Designing a nanobody against VapC

The target is the bacterial tRNA(fMet)-specific endonuclease VapC.

Target sequence: MKLLIDANVLLDVLQNREPHVQSSSVVWKLCETEKAKGYVSALTFANLVYIMRKELEPKKIKETLDALSLIFEFSDFNVSDLTHAAELEWDDFEDALQSVTAERVHADYIITRNVRDFTKSKVVAFTPSELIARI

Starting nanobody, numbered sequentially along the chain: EVQLVESGGGLVQPGGSLTLSCAASGSISLILSMAWYRQAPGKKRELVAEINLFGSTKYMDSVKGRFTISRDNAKNSVYLQMNSLRAEDTAVYYCAARVLSPDDLLGDHWGQGTLVTVSS

Structure prediction before any mutation:
């Protein structure tokens, strides 16, 4: 089972955000134990770095990202992905880019708290709780 | 191999103050959150206060305005400033942390506890 993990699911765990942290942590553990293959886009990676810089020094950020790479596969993107996402003309370009990335890595699902933002996505989106209920 | 060590517990009179400290050591990539729990005799362990990596805090209702949680990410440490102590605050206080480590990845860790007694 291949999952594209949206930033808000990762941030639920990283920031310990109630009430979502419980279900998002289950998805995290599925990826950590290799019961699911978790992909994280390069866009999400950059956003995580931006958020962590508010509290962490660069060395600690690198150590954290190295540890995350043992759990998740970071997926790059190229100009073609950016062009494809722009051609979709979604209101939220970042969400369009996540959808394009999910297609390219052949993800079964996008995992996000904002499933309504992905109603136009070819890859079906679920919340962490919805994924847990189906497995 | 991740270890949490509490300090600062003791005997104090009602209305008094204490500061609890907890230091994390071992193979640590990131501490996602740190928290204080307490357990009084015959009662369930309950969350007292929690602070995430980014400084957002959560408190149980009965300690709001009296207790302040803070953390020092450079020292991997969390503190609980307890003011206006009451007899009902008497408990063993436990440090807890959610830690990302290179060896065990994401996990929950607990200290051994420190006793706080509020008594005349």
């Amino acid at each position: 089972m291949k999952l594209l993990i949206d930033a808000n699911v990762l941030l639920d765990v990283l920031q310990n955000r109630e009430p979502h942290v419980q279900s998002s942590s289950v998805v995290w553990k599925l990826c950590e134990t290799e019961k699911a293959k978790g992909y994280v886009s390069a866009l999400t990676f950059a956003n995580l770095v931006y958020i962590m810089r508010k509290e962490l020094e660069p060395k600690k950020i690198k150590e954290t990202l190295d540890a995350l790479s043992l759990i998740f596969e970071f997926s790059d993107f190229n100009v073609s992905d950016l062009t494809h996402a722009a051609e979709l003309e979604w209101d939220d370009f970042e969400d369009a880019l996540q959808s394009v990335t999910a297609e390219r890595v052949h993800a079964d699902y996008i995992i996000t708290r904002n499933v309504r933002d992905f109603t136009k996505s070819k890859v079906v989106a679920f919340t962490p709780s919805e994924l847990i209920a189906r497995i | 191999e991740v270890q949490l060590v509490e300090s600062g517990g003791g005997l104090v009179q009602p209305g008094g103050s204490l500061t609890l400290s907890c230091a994390a050591s071992g193979s640590i990539s990131l501490i996602l959150s740190m928290a204080w729990y307490r357990q009084a005799p015959g009662k369930k362990r309950e969350l007292v206060a929690e602070i995430n990596l980014f400084g957002s805090t959560k408190y149980m209702d009965s300690v709001k305005g009296r207790f302040t949680i803070s953390r020092d990410n450079a020292k991997n440490s969390v503190y609980l400033q307890m003011n206006s102590l009451r007899a009902e605050d008497t408990a063993v206080y436990y440090c807890a942390a959610r830690v990302l480590s290179p060896d065990d990845l994401l996990g929950d860790h607990w200290g051994q506890g420190t006793l706080v007694t509020v008594s005349s």

All structures and outcomes described here are computed predictions, and none has been measured in an experiment.

Round 1. In the binder's CDR2 loop, E50 forms a hydrogen bond with target N16. Can you tell whether E50T improves the predicted affinity?

Result: No, predicted affinity drops. T50 has no stable contact with the target, probably because threonine is too short to reach N16. The starting design remains the current lead.

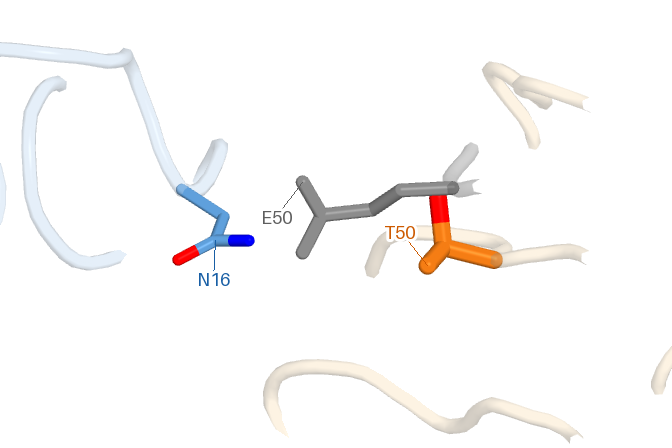
E50T beside target N16, with the old side chain in gray, the new one in orange and target residues in blue. Each close-up shows one of several predicted models, with close polar atoms joined by dashes; a bond that most other predictions lack is treated as absent in the text.

Round 2. Binder P102, in CDR3, only grazes target L70. What is the expected binding outcome of P102L?

Result: Probably improved binding. L102 rests against D66 and A67 on a target helix, so the longer side chain seems to cover surface that proline leaves open. This variant becomes the current lead.

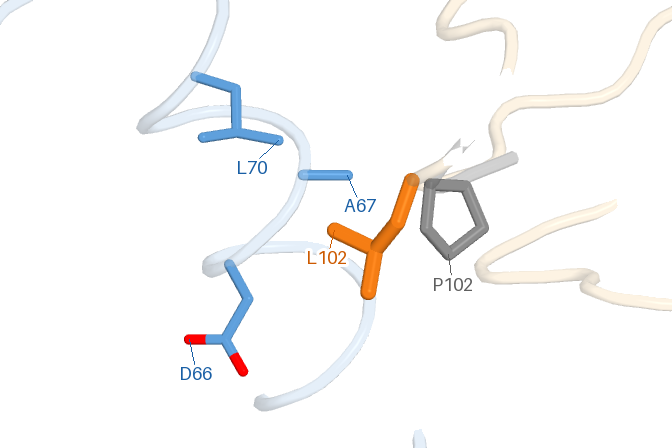
P102L with target D66, A67 and L70.

Round 3. Binder S33 in CDR1 touches target N16, binder F54 in CDR2 lies against target Q15, I51 and E55, and binder V99 in CDR3 has no lasting contact. Does S33T+F54I+V99T strengthen the modelled binding?

Result: Yes, modelled binding strengthens, and all three replacements join the current lead. T33 still touches N16, I54 keeps Q15 and E55 but loses I51, and T99 finds no steady partner. Binder L53 trades target L56 for E55, binder L106 gains target V13 and K29, and binder L30 loses target T64. The gain may come from this repacking, but no single replacement can be credited.

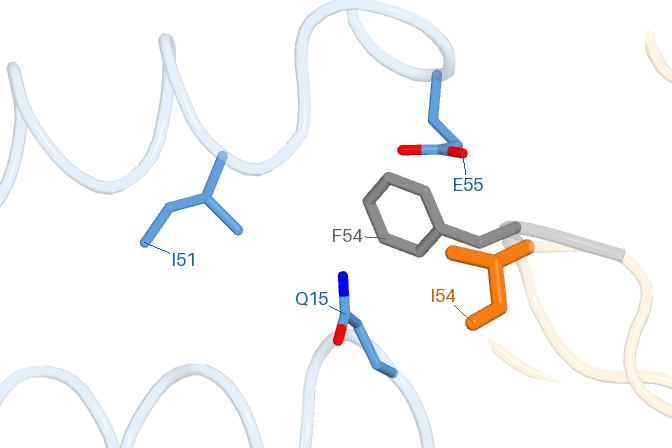
F54I with target Q15, I51 and E55.

Round 4. Binder N52, in CDR2, sits against target Q15 and hydrogen-bonds to its backbone. Weaker or stronger in the prediction: the binder with N52A?

Result: Much weaker, as predicted against the current lead. A52 still touches Q15 but cannot make the side-chain hydrogen bond. The binder shifts, and its S29 loses target K60 and E63, which suggests that asparagine helps position the whole nanobody.

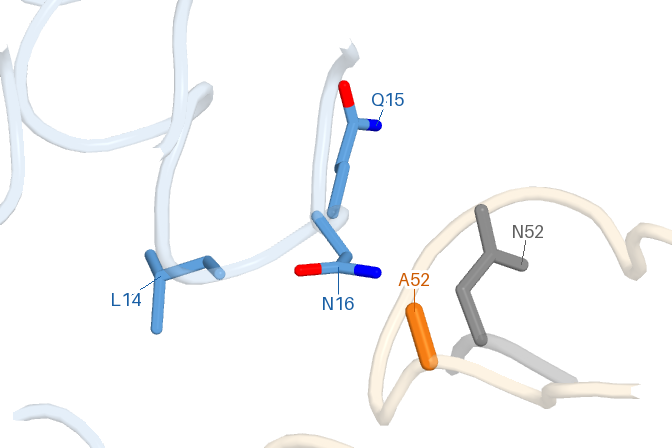
N52A with target L14, Q15 and N16.

Round 5. Aspartate has nearly the shape of binder N52, the residue bonded to the backbone of target Q15. Would you say that N52D improves the computed affinity?

Result: No, computed affinity drops sharply. The binder shifts again, and D52 merely brushes target L14. Asparagine's amide can donate a hydrogen bond to a backbone carbonyl, whereas charged aspartate cannot, so a donor is probably what this spot needs.

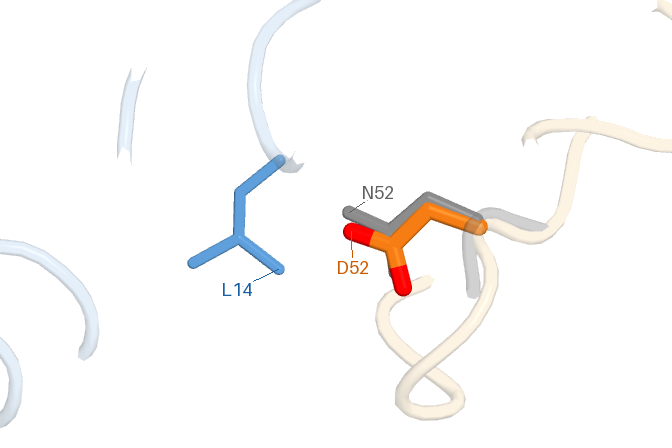
N52D near target L14, with the old binder laid onto the new pose.

Round 6. Binder L100, in CDR3, nestles against target A67 and L68. What should we expect for binding from L100F?

Result: Probably greatly diminished binding. F100 keeps both partners and also reaches target L14, W28, T64 and I71. However, binder L32 loses target V13, and binder L106 loses its packing and backbone hydrogen bond with target K29. The ring may act as a wedge, adding contacts of its own at its neighbors' expense.

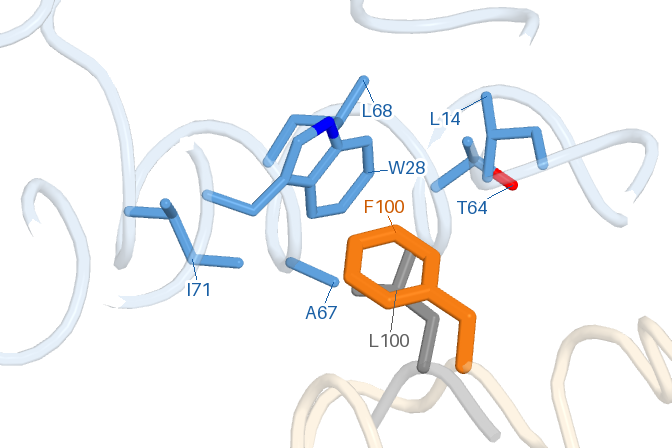
L100F with target L14, W28, T64, A67, L68 and I71.

Round 7. Binder L102 lies against target D66 and A67. Does L102P, which restores the starting residue, strengthen predicted binding?

Result: No, predicted binding gets weaker. Proline gives up both contacts and once more only grazes target L70. This mirrors round 2 and suggests that leucine's extra reach still helps after the replacements of round 3.

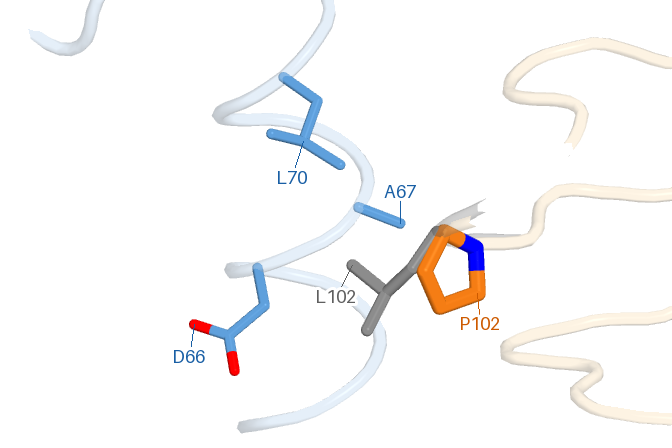
L102P with target D66, A67 and L70.

Round 8. Binder L105, in CDR3, presses against target E32, L70 and I71. Weaker or stronger in the model: the binder with L105I?

Result: Far weaker in the model. I105 touches the same three residues, but binder L106 loses its hold on target K29, and binder S29 loses its backbone hydrogen bond to target K60. Isoleucine branches closer to the backbone than leucine does, which may alter how the loop sits.

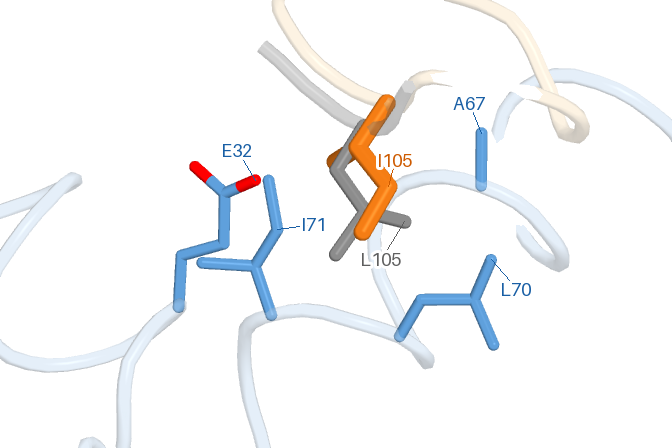
L105I with target E32, A67, L70 and I71.

Round 9. Binder R98, in CDR3, hydrogen-bonds to S25 on a target helix. Can you judge whether R98K improves the predicted affinity?

Result: No, predicted affinity falls. Lysine keeps the positive charge but makes no persistent contact. The bond to S25 probably depends on arginine's longer reach and its broad array of hydrogen-bond donors.

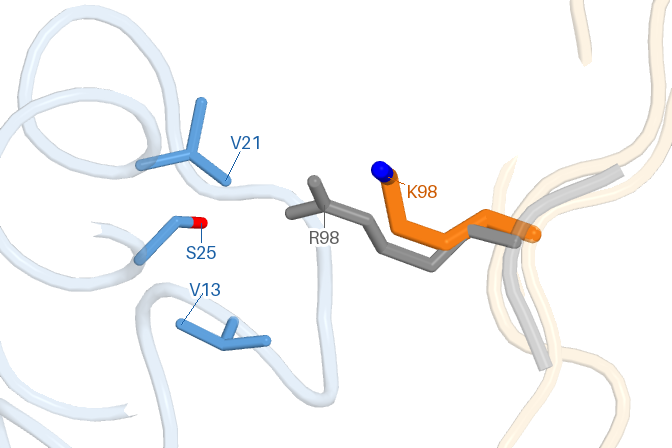
R98K with target V13, V21 and S25.

Round 10. Binder E50 bonds to target N16 and lies near the like-charged target E18. Binder I54 touches target Q15 and E55, and binder L102 touches target D66 and A67. What is the expected outcome of E50D+I54L+L102A?

Result: Probably unchanged binding, and the current lead stays. D50 keeps the N16 bond without the close approach to E18, and L54 keeps both partners. A102 only skims target A67 and L70, and binder S29 loses its packing against target E63. Reduced repulsion may offset lost packing, though the three effects cannot be separated.

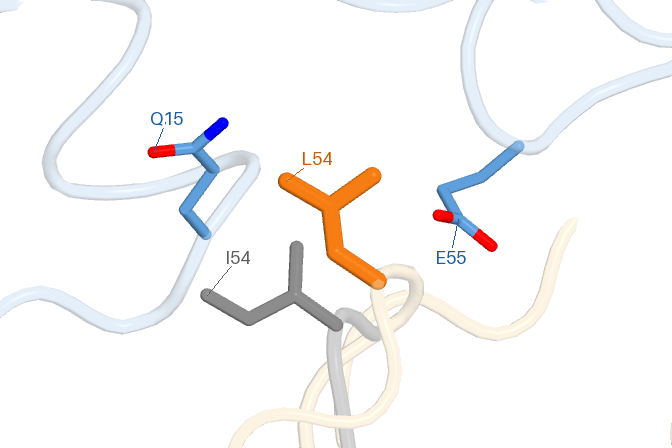
I54L with target Q15 and E55.

Round 11. In the binder's CDR1, I28 lightly touches target K60 and E63, while L30 leans on target L56. Binder S101, in CDR3, just reaches target A67. Does I28T+L30Q+S101V strengthen the computed binding?

Result: No, computed binding gets much weaker. The variant cannot be placed on the target with confidence, so there are no reliable contacts to explain the result. Putting polar glutamine at a leucine-to-leucine contact is a plausible cause, but any of the three could contribute.

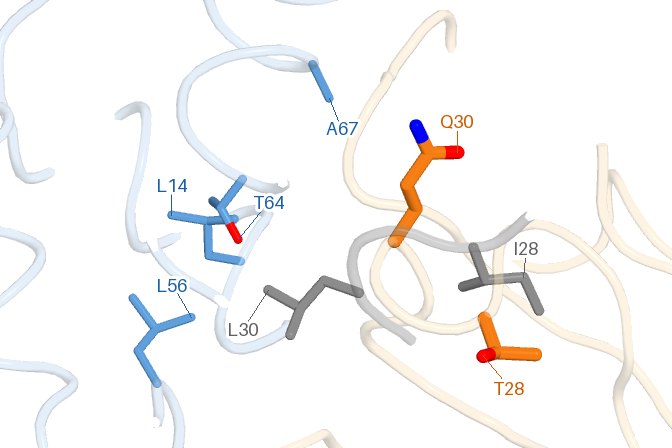
L30Q+I28T laid onto the earlier design's pose, with target L14, L56, T64 and A67.

Round 12. Binder I54 rests against target Q15 and the acidic target E55. Weaker or stronger, by prediction: the binder with I54R?

Result: Predicted to be much weaker. R54 keeps Q15, but it leaves E55 and ends up near target R17, another positive charge. Binder L53 also loses E55. Repulsion and lost packing probably both contribute, and a nearby glutamate is no guarantee of a salt bridge.

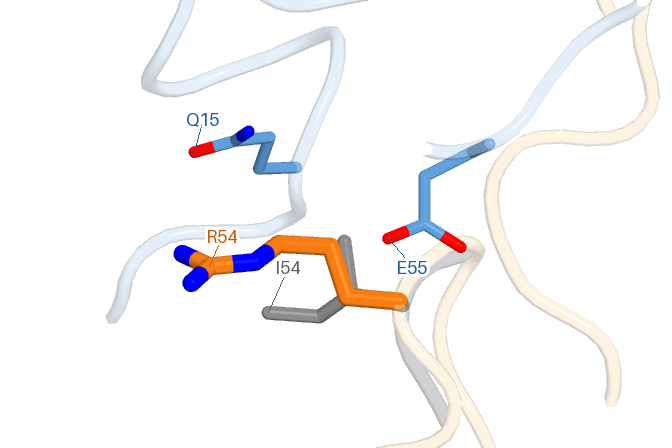
I54R with target Q15 and E55.

Round 13. Binder S29, in CDR1, makes a backbone hydrogen bond to target K60, sits against target E63 and bonds to that residue's backbone. What binding outcome would you expect from S29F?

Result: Probably much diminished binding. F29 trades those contacts for target A67 and L70. Binder L102 loses target D66 and A67, and binder L32 loses target V13. The ring seems to sacrifice a polar anchor while competing for surface that CDR3 already covers.

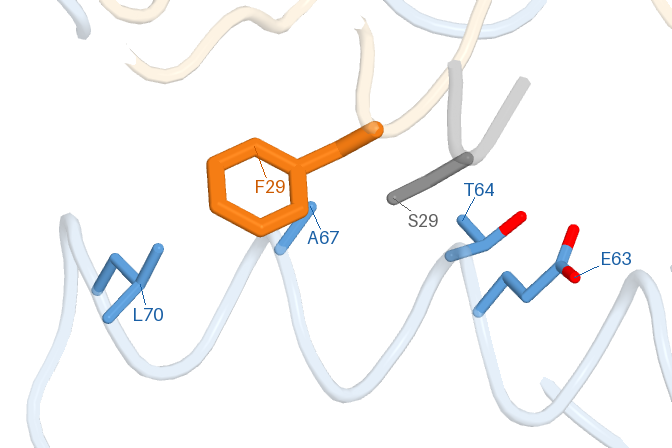
S29F with target E63, T64, A67 and L70.

Round 14. Binder L53, in CDR2, lies against target M52 and E55. Does L53F strengthen the predicted binding?

Result: Yes, it strengthens predicted binding and enters the current lead. F53 contacts target L14, M52 and L56, binder L30 regains target T64, and binder E50 is no longer close to target E18. The aromatic ring likely fills the space among three hydrophobic side chains more fully than leucine does.

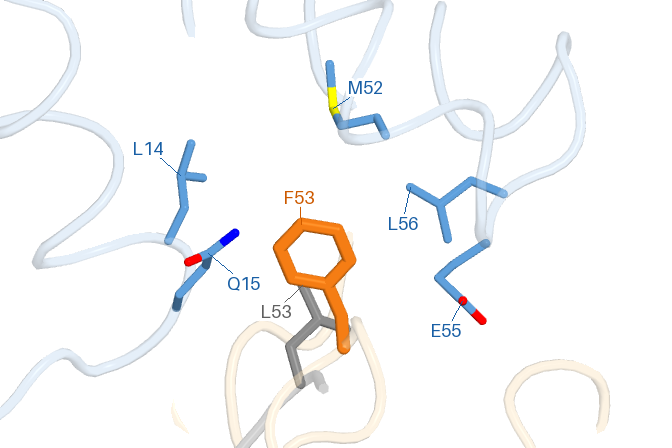
L53F with target L14, Q15, M52, E55 and L56.

Round 15. In the current lead, binder I28 makes a backbone hydrogen bond to target K60. Could you tell me whether I28E improves the modelled affinity?

Result: No, modelled affinity drops. The K60 bond is gone, and E28 sits near the negatively charged target E63. Binder S29 next door loses its hydrogen bond and packing with E63, so repulsion may be pushing this part of CDR1 away.

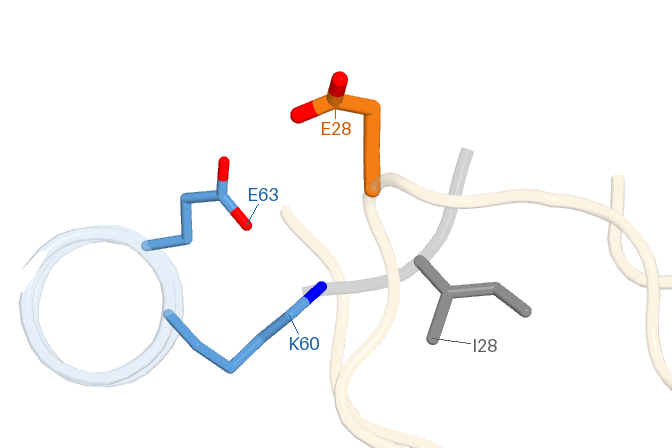
I28E with target K60 and E63.

Round 16. Binder N52 still touches target Q15 and bonds to its backbone, now with binder F53 beside it. What is the expected effect of N52Y on binding?

Result: Probably a large loss of binding. Y52 lies against target N16 instead of Q15, binder E50 loses its bond to N16, and binder L106 loses its packing with target K29. Alanine, aspartate and tyrosine all lack the Q15 backbone bond, which points to that bond as the common cause.

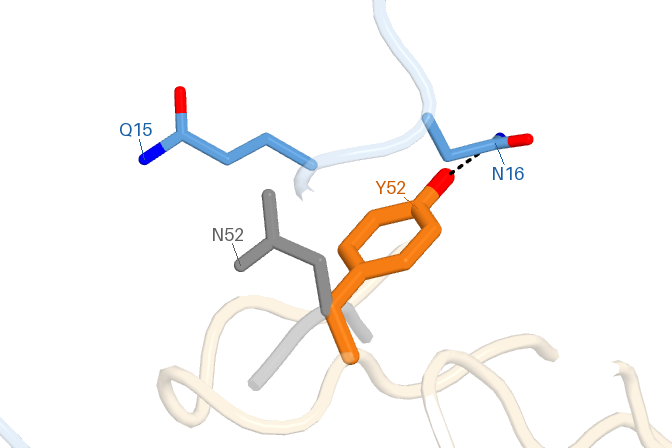
N52Y with target Q15 and N16.

Round 17. Binder L106, in CDR3, fits against target V13, W28 and K29, and makes backbone hydrogen bonds to target K29 and E32. Is L106F predicted to strengthen binding?

Result: No, binding is predicted to get far weaker. F106 retains only V13, and both hydrogen bonds disappear. The ring is probably too bulky for the space beside W28 and lifts the loop off the helix.

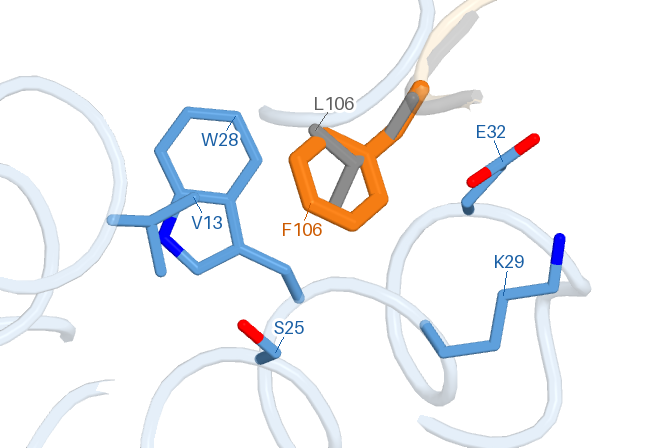
L106F with target V13, S25, W28, K29 and E32.

Round 18. Binder I28 bonds through its backbone to target K60, binder L32 in CDR1 covers target V13 and L14, and binder I54 touches target Q15 and E55. Weaker or stronger, as computed: the binder with I28W+L32I+I54Y?

Result: Computed to be much weaker. W28 loses the hydrogen bond and only brushes target K60 and E63, I32 keeps both partners, and Y54 keeps E55 but loses Q15. The two large rings may fit poorly, although round 8 warns that isoleucine can be costly even with its contacts intact.

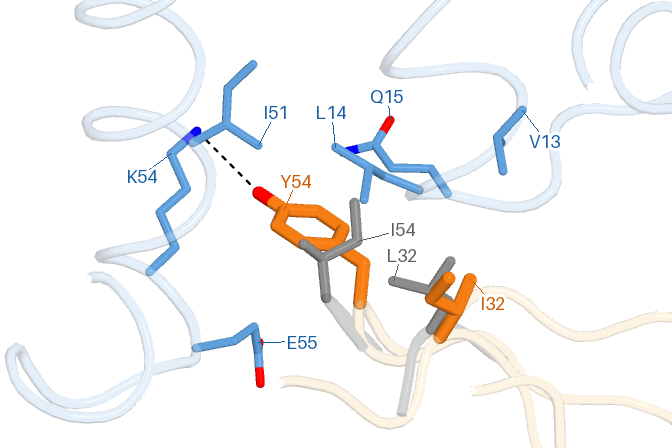
I54Y+L32I with target V13, L14, Q15, I51, K54 and E55.

The best design overall is the lead from round 14, which carries S33T+L53F+F54I+V99T+P102L. It is predicted to bind far better than the starting nanobody, and its interface is modelled with confidence.

Final sequence: EVQLVESGGGLVQPGGSLTLSCAASGSISLILTMAWYRQAPGKKRELVAEINFIGSTKYMDSVKGRFTISRDNAKNSVYLQMNSLRAEDTAVYYCAARTLSLDDLLGDHWGQGTLVTVSS

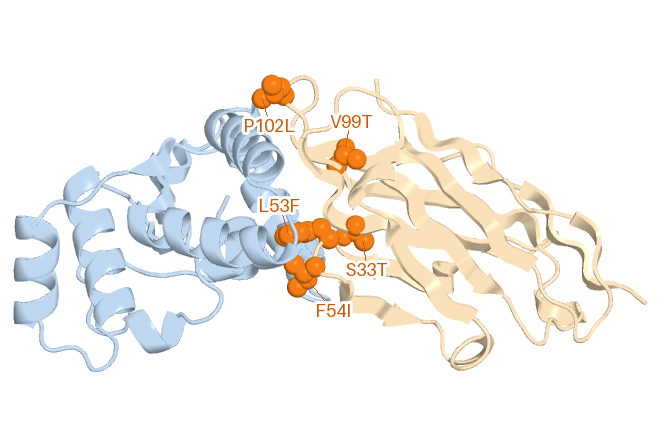
The whole final complex, with the target in pale blue, the binder in pale orange and the side chains that differ from the start as orange spheres.

Against VapC, the predictions favor closely fitted hydrophobic side chains. In the binder's CDR3, that means leucine at 100, 102 and 105, along the target helix from D66 to I71, and at 106, beside target W28 and K29. In CDR2 they favor phenylalanine at 53, among target L14, M52 and L56. Isoleucine or leucine appears acceptable at binder position 54, though each is introduced only alongside other replacements. Binder L30 and L32 complete the hydrophobic surface, and neither is tested alone.

The predictions also favor specific polar anchors on the binder: asparagine at 52 for the backbone of target Q15, arginine at 98 for target S25, a small serine at 29 beside target K60 and E63, and glutamate, or possibly aspartate, at 50 for target N16. They disfavor aromatic rings at binder positions 29, 52, 100 and 106, isoleucine at 105, and charges that land near their own kind, as with glutamate at 28 or arginine at 54.